Fitting a nanobody to an ArsR family regulator

How can one binder satisfy a surface where oily helix side chains, charged groups and the exposed backbone of a loop lie close together? Hydrocarbon favors burial, whereas a polar group gives up its water readily only when it gets a partner in return. This is the problem posed by a site on the target, a bacterial transcriptional regulator of the ArsR family.

The target sequence is: MRQIKHPAIEQVELTDIMYALSDPARMEIVGRLAQAGRQMTCGELDLNRPKSSMSHHFKILRAAGLVETVIDGKEHLNSLRLAEIEQKFPGVLYAVLKTIKLP

The starting binder, a nanobody, is: EVQLVESGGGLVQPGGSLTLSCAASGSTYTIYAMAWYRQAPGKKRELVAGINFLGKIKYMDSVKGRFTISRDNAKNSVYLQMNSLRAEDTAVYYCAARDGRSPDYDYWGQGTLVTVSS

The two are predicted to dock like this:
Amino acid sequence: MRQIKHPAIEQVELTDIMYALSDPARMEIVGRLAQAGRQMTCGELDLNRPKSSMSHHFKILRAAGLVETVIDGKEHLNSLRLAEIEQKFPGVLYAVLKTIKLP
Amino acid sequence: EVQLVESGGGLVQPGGSLTLSCAASGSTYTIYAMAWYRQAPGKKRELVAGINFLGKIKYMDSVKGRFTISRDNAKNSVYLQMNSLRAEDTAVYYCAARDGRSPDYDYWGQGTLVTVSS
């Protein structure tokens, strides 16, 4: 059993990023990752939603190139691919992140 | 890759002020977080202040109200305004930087000496 596959940054399109962010739960996940500035487990990112719903959200975020997930034992460690996205699309993700307010 | 250069250290009297500056080069993107650490002779390196790209700030307790950290995201520069300096603030001050995937600071400057003479 191996590493989760993620799109290379060259394959990441701005429209994929915007689509992935068009959901309140995915905006909250991204916001929490940006505020923490570190890898977070799925448990730390618990939005009080069913596990299957959260798995769906992470799949979309990974497919868009926003989130990287690394397996460490039984834990999935999630992080925001902020530097890569900002290098390719300067200012876009930062602008979104500055606007997100979390309770 | 990322290289950090500090400036602004020097000799100052107790109660005086200094501004430290740190510029990052070798990065084409805004660095997630930058910080100032200090190390006095014979002591462990300690976090003085940190600031991330969203403006979230952390200070060590002994400098709160006396030191102010700020940054310029466009220049990847970080600043430390040190007021009401005390003899115990004497140390080599290091600029540090990290990406948003790890809590550890991976990039370090060479340091700038601050001496507060009583």

Residues are numbered sequentially along each chain, not by an antibody scheme, and the nanobody's binding loops are called CDR1, CDR2 and CDR3. All structures and changes in binding described here are predictions rather than measurements. Each mutant is made from the best design so far and compared with it, and its mutations are carried forward only where stated.

What happens when the binder's CDR3 takes two mutations, glycine 100 to valine and arginine 101 to leucine? Gly100 and Arg101 make backbone-to-backbone hydrogen bonds with the target's Arg38 and Gln39, respectively. Arg101 also forms salt bridges with target Glu68 and Glu84 and lies against the like-charged Arg81. The pair is predicted to destabilize the complex greatly, and the mutant cannot be placed reliably on the target. Lost charge or crowding by the branched valine could be responsible, but their effects cannot be separated.

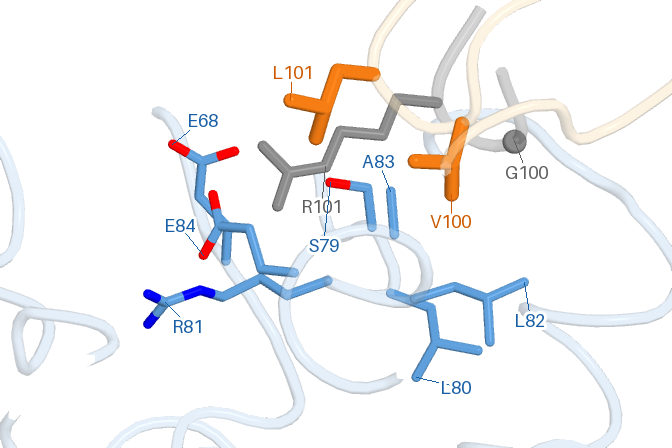
Glycine 100 to valine and arginine 101 to leucine are overlaid on the earlier pose near target Glu68, Arg81 and Glu84, with old side chains gray, new ones orange and target residues blue. Only one of the repeated predictions is pictured each time, with dashes for its possible hydrogen bonds; the discussion ignores those that don't recur across predictions.

What about glycine 100 to aspartate alone, at the binder position that pairs with the backbone of target Arg38? This mutant ranks lower, and its binding geometry is uncertain. One possibility is that a carboxylate here sheds water without finding a partner.

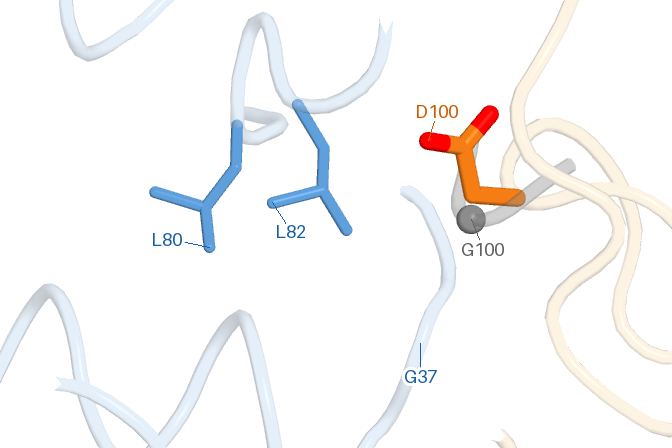
Glycine 100 to aspartate is shown with target Gly37, Leu80 and Leu82.

How does the binder respond to arginine 101 to lysine, which changes the side chain that reaches target Glu68 and Glu84? Predicted affinity is about the same, and arginine stays. Lysine keeps the Gln39 backbone bond and the Glu68 salt bridge but loses contact with Glu84 and Arg81. Giving up an attraction along with a repulsion may leave the balance even.

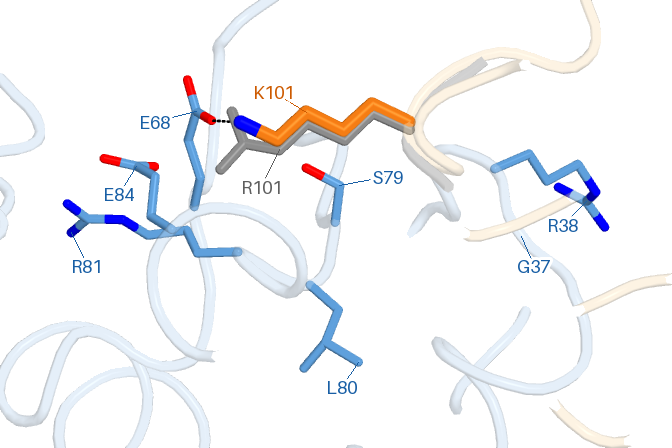
Arginine 101 to lysine is shown with target Glu68, Arg81 and Glu84.

What follows from arginine 98 to tyrosine together with arginine 101 to methionine? In CDR3, Arg98 hydrogen bonds to the backbone of target Gly37, while Arg101 pairs with the target's glutamates. The mutant is expected to be a much weaker binder, with no dependable placement. Removing both positive, hydrogen-donating groups plausibly unmoors the loop, though neither mutation can be blamed alone.

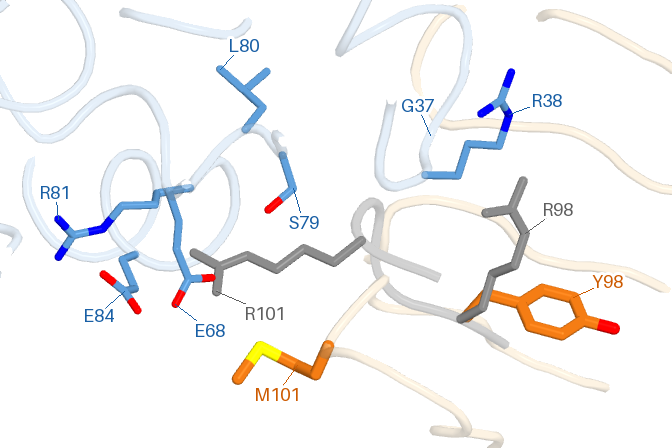
Arginine 98 to tyrosine and arginine 101 to methionine are overlaid on the earlier pose near target Gly37, Glu68 and Glu84.

How does glycine 100 to glutamate fare? The binder's glycine meets target Arg38 through backbone alone. The mutation is predicted to diminish binding sharply, and no trustworthy arrangement emerges. Taken with aspartate, it suggests that negative charge suits this position poorly.

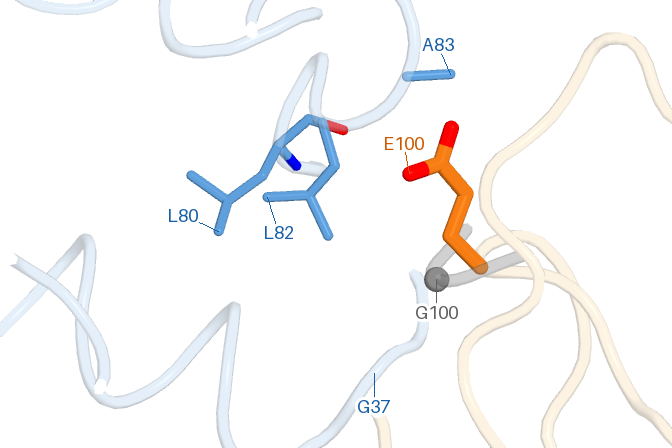
Glycine 100 to glutamate appears beside target Gly37, Leu80, Leu82 and Ala83.

What does serine 102 to arginine do, at a CDR3 position that only grazes target Gly37 and Arg38? The ranking is essentially unchanged, so serine remains. Arginine brushes the same residues, and elsewhere the binder's Tyr32 gains contact with target Ala34. The added charge apparently finds no useful partner.

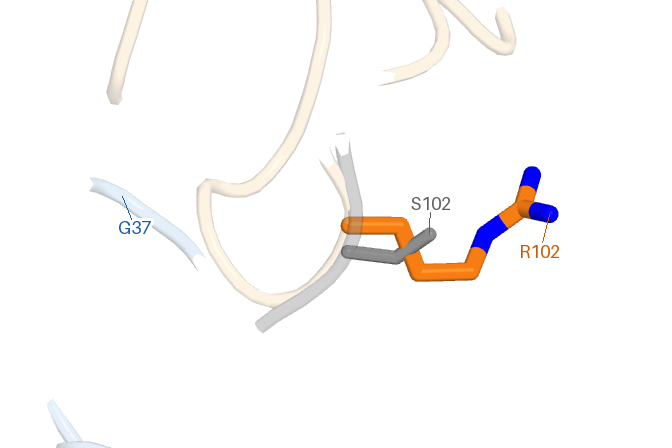
Serine 102 to arginine is shown near target Gly37.

What comes of combining tyrosine 32 to phenylalanine with glycine 100 to asparagine? Tyr32, in CDR1, hydrogen bonds to the target backbone at Ala34, Gln35 and Gly37 and rests against Gly37, while Gly100 has its backbone bond to target Arg38. The combination is predicted to stabilize the complex and becomes the best design so far.

Phe32 gives up the hydroxyl's bonds but lies against target Gly37 and Leu82. Asn100 touches those same residues, keeps the Arg38 bond and adds a hydrogen bond to the backbone of target Leu80. The binder's Leu54 also gains a bond from its backbone to target Lys98. Unlike a carboxylate, asparagine's neutral amide can donate hydrogen bonds, which may suit exposed backbone, but the credit belongs to the pair.

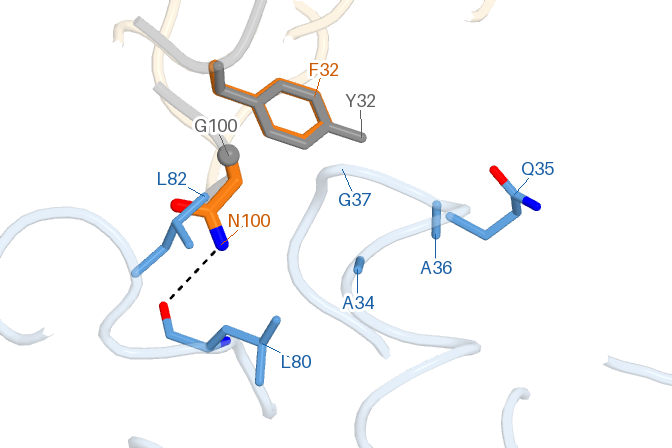
Tyrosine 32 to phenylalanine and glycine 100 to asparagine are shown with target Ala34, Gly37, Leu80 and Leu82.

In this new background, what is the effect of arginine 101 to histidine? The binder's Arg101 now holds target Gln39 by its backbone and Glu68 by a salt bridge. Predicted affinity is lower. Histidine makes neither interaction and only skims target Arg38, Gln39, Glu68 and Ser79, probably because it is shorter and mostly uncharged.

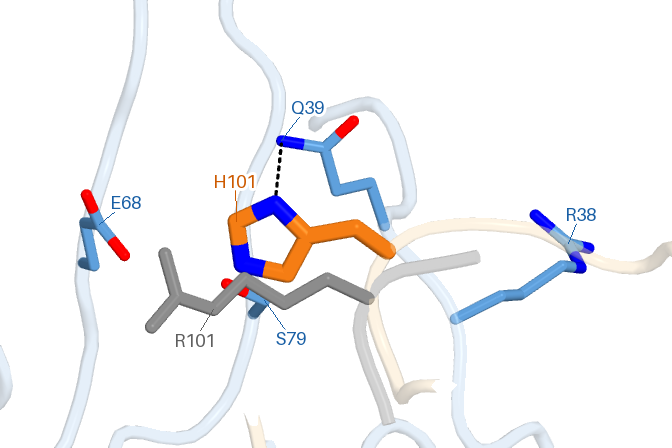
Arginine 101 to histidine appears with target Arg38, Gln39, Glu68 and Ser79.

Where does asparagine 100 to tyrosine rank? The binder's asparagine nestles against target Gly37 and Leu82 and bonds to the backbones of Arg38 and Leu80. The mutant ranks far lower and has no reliable bound position. A large ring may not fit where the small amide does.

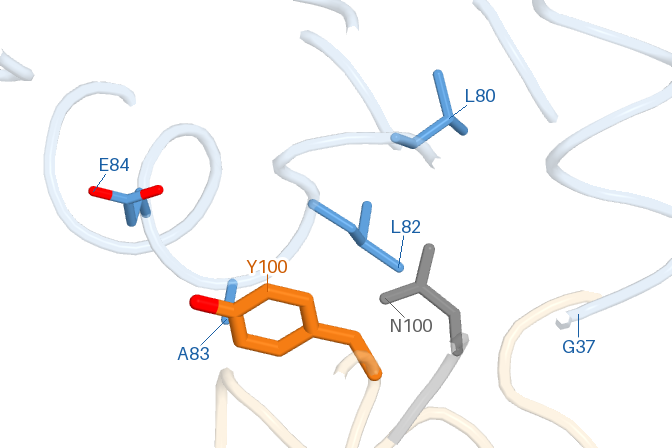
Asparagine 100 to tyrosine is overlaid on the earlier pose near target Gly37, Leu80 and Leu82.

What results from tyrosine 29 to valine in CDR1, where the ring rests on target Ala83? Predicted binding holds about level, and tyrosine is retained. Valine scarcely reaches Ala83, but the binder's Thr30 now contacts it, and the binder's Phe53 trades target Leu97 for Glu86. These adjustments may compensate for the missing ring.

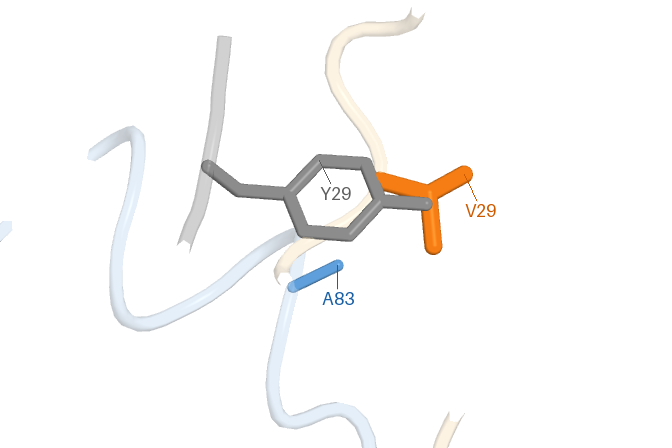
Tyrosine 29 to valine is shown near target Ala83, with the old binder overlaid on the new pose.

And threonine 30 to glycine, at a CDR1 position with no persistent target contact in the best design so far? This mutation is predicted to boost binding and is carried forward. Gly30 itself hardly meets target Ala83, but its neighbor Tyr29 gains contact with target Glu86 and Gln87, while the binder's Phe53 loses contact with Leu97. Glycine's backbone freedom may let the loop settle the tyrosine against the helix.

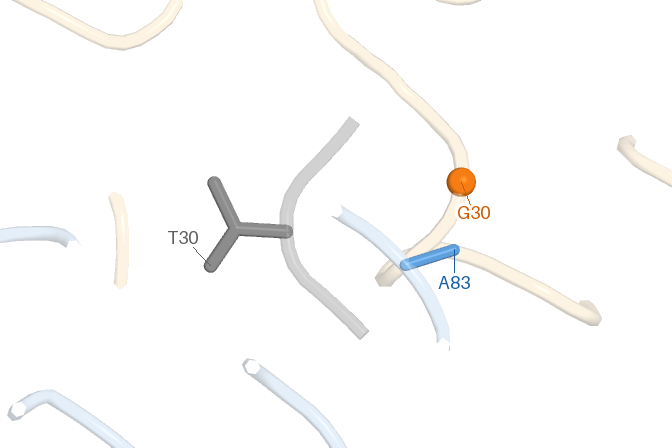
Threonine 30 to glycine is shown near target Ala83, with the old binder overlaid on the new pose.

How does serine 102 to arginine behave in the present design? The binder's serine still sits at the fringe of target Gly37 and Arg38. Predicted affinity is much lower. Arginine makes no lasting contact with the target, so the contacts do not explain the drop. A mutation that is neutral in one background need not be neutral in another.

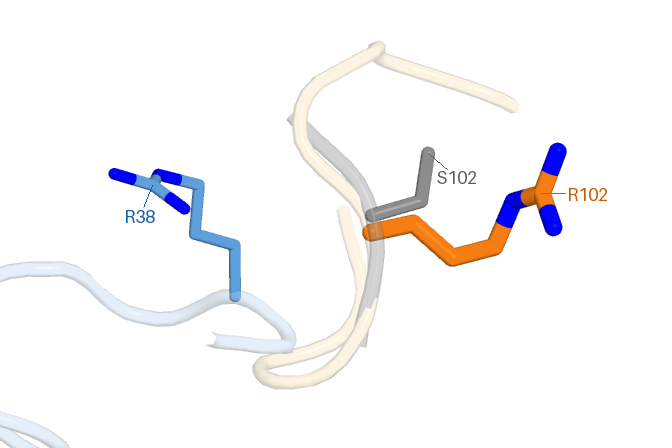
Serine 102 to arginine is shown near target Arg38.

What is expected of arginine 101 to serine? The binder's arginine lies against target Gln39, bonds to its backbone and forms a salt bridge with Glu68. The mutation is predicted to destabilize the complex severely, leaving its geometry unresolved. Serine presumably lacks both the reach and the charge to engage Glu68.

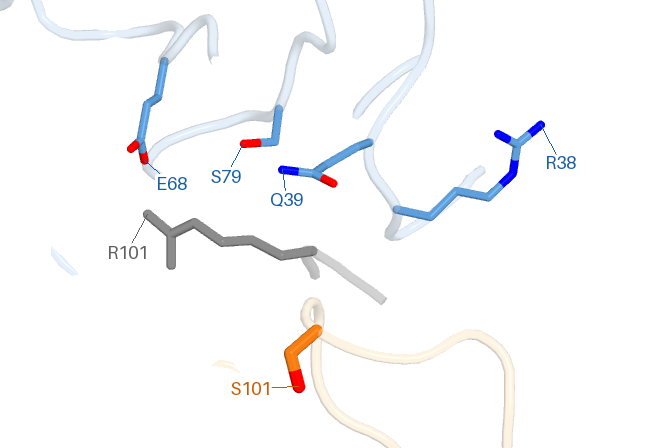
Arginine 101 to serine appears with target Arg38, Gln39, Glu68 and Ser79.

How do leucine 54 to phenylalanine and arginine 98 to leucine work together? Leu54, in CDR2, contacts target Tyr94, Leu97 and Lys98, and its backbone bonds to Lys98. The binder's Arg98 bonds to the backbone of target Gly37. The mutant ranks far lower, without a convincing pose. The ring may crowd the helix, and a leucine side chain cannot donate arginine's hydrogen bond, but either mutation or both could be at fault.

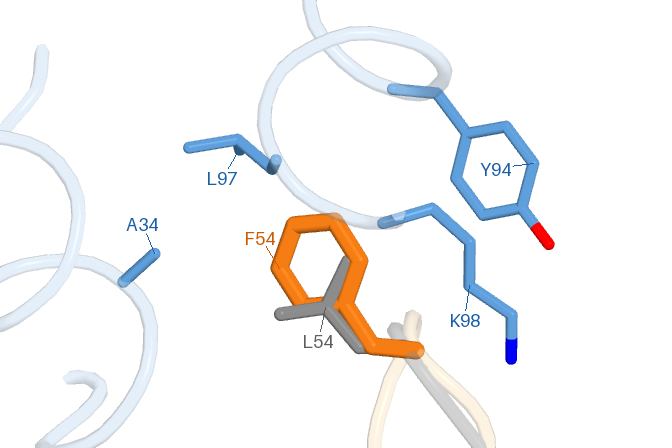
Leucine 54 to phenylalanine is overlaid on the earlier pose near target Tyr94, Leu97 and Lys98.

What does arginine 101 to asparagine mean for the binder, given the arginine's hold on target Gln39 and Glu68? It is predicted to diminish binding greatly, and no new contacts can be assigned with confidence. As with serine, a short polar group seems a poor substitute for a long cation.

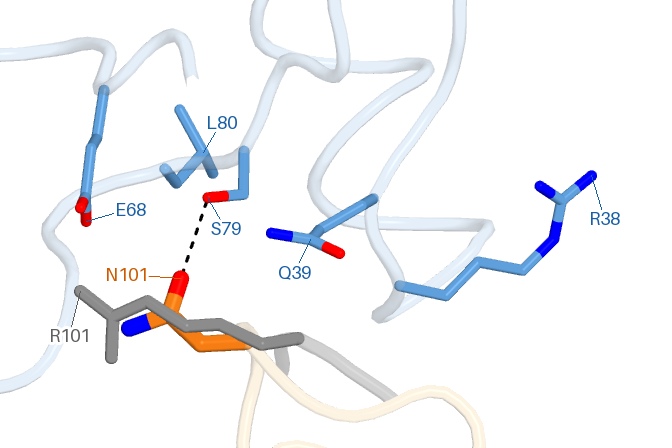
Arginine 101 to asparagine is shown with target Gln39, Glu68, Ser79 and Leu80.

What happens with arginine 98 to asparagine, at the binder residue that hydrogen bonds to the backbone of target Gly37? This mutant is expected to be a far weaker binder, and its placement is unclear. Asparagine can donate hydrogen bonds but may be too short to make this one. Arginine might also help shape CDR3.

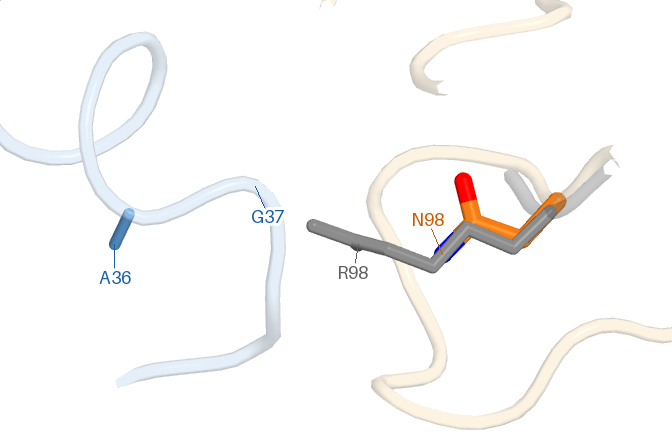
Arginine 98 to asparagine appears beside target Ala36 and Gly37.

How does arginine 101 to lysine compare in the current background? The binder's arginine has its Gln39 contacts and Glu68 salt bridge, but no longer the Glu84 bridge of the starting design. The mutant ranks higher and becomes the best design so far. Lysine preserves the Gln39 backbone bond and the Glu68 bridge, rests against target Ser79, and hydrogen bonds to Ser79 and the backbone of Leu80. Its compact ammonium group may fit among these partners better than arginine's broad tip. Since the same mutation is neutral in the starting design, the benefit probably depends on the intervening changes.

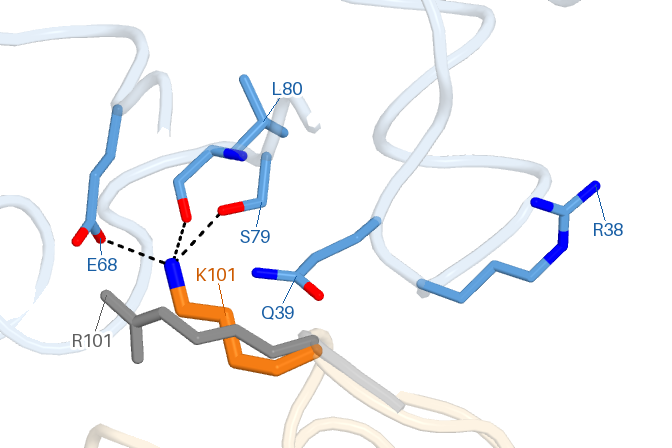
Arginine 101 to lysine is shown with target Gln39, Glu68, Ser79 and Leu80.

The best design overall is: EVQLVESGGGLVQPGGSLTLSCAASGSTYGIFAMAWYRQAPGKKRELVAGINFLGKIKYMDSVKGRFTISRDNAKNSVYLQMNSLRAEDTAVYYCAARDNKSPDYDYWGQGTLVTVSS

It carries threonine 30 to glycine, tyrosine 32 to phenylalanine, glycine 100 to asparagine and arginine 101 to lysine. It ranks far higher than the starting nanobody, although its modelled interface is only moderately certain.

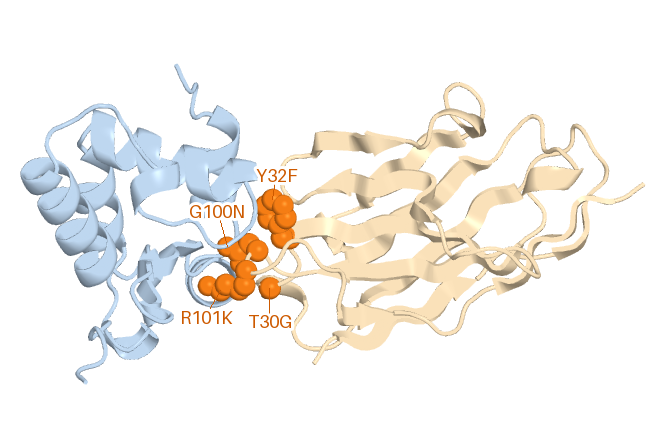
The final complex is shown with the target pale blue, the binder pale orange and the side chains that differ from the start as orange spheres.

What, then, does this target want from a binder? The predictions favor a CDR3 that meets the target's loop and strands with well-placed polar groups. That means arginine at binder position 98 for the backbone of Gly37, a small neutral amide at 100 for the backbone of Leu80, and a long positive side chain at 101 for Glu68, preferably lysine once the other mutations are present. The backbone at 100 and 101 stays paired with target Arg38 and Gln39.

Against the helices, the favored design offers aromatic and oily side chains. The binder's Tyr29 covers Ala83, Glu86 and Gln87, apparently helped by glycine at 30, though valine at 29 is tolerated in an earlier background. Phe32, favored in company with Asn100, meets target Ala34 and Gly37. Phe53 and Leu54 cover target Leu82, Glu86, Tyr94 and Leu97 between them, though neither is tested alone.

The predictions argue against acidic or bulky residues at binder position 100, short or uncharged ones at 101, replacing Arg98, and adding arginine at 102 once the loops carry Gly30, Phe32 and Asn100.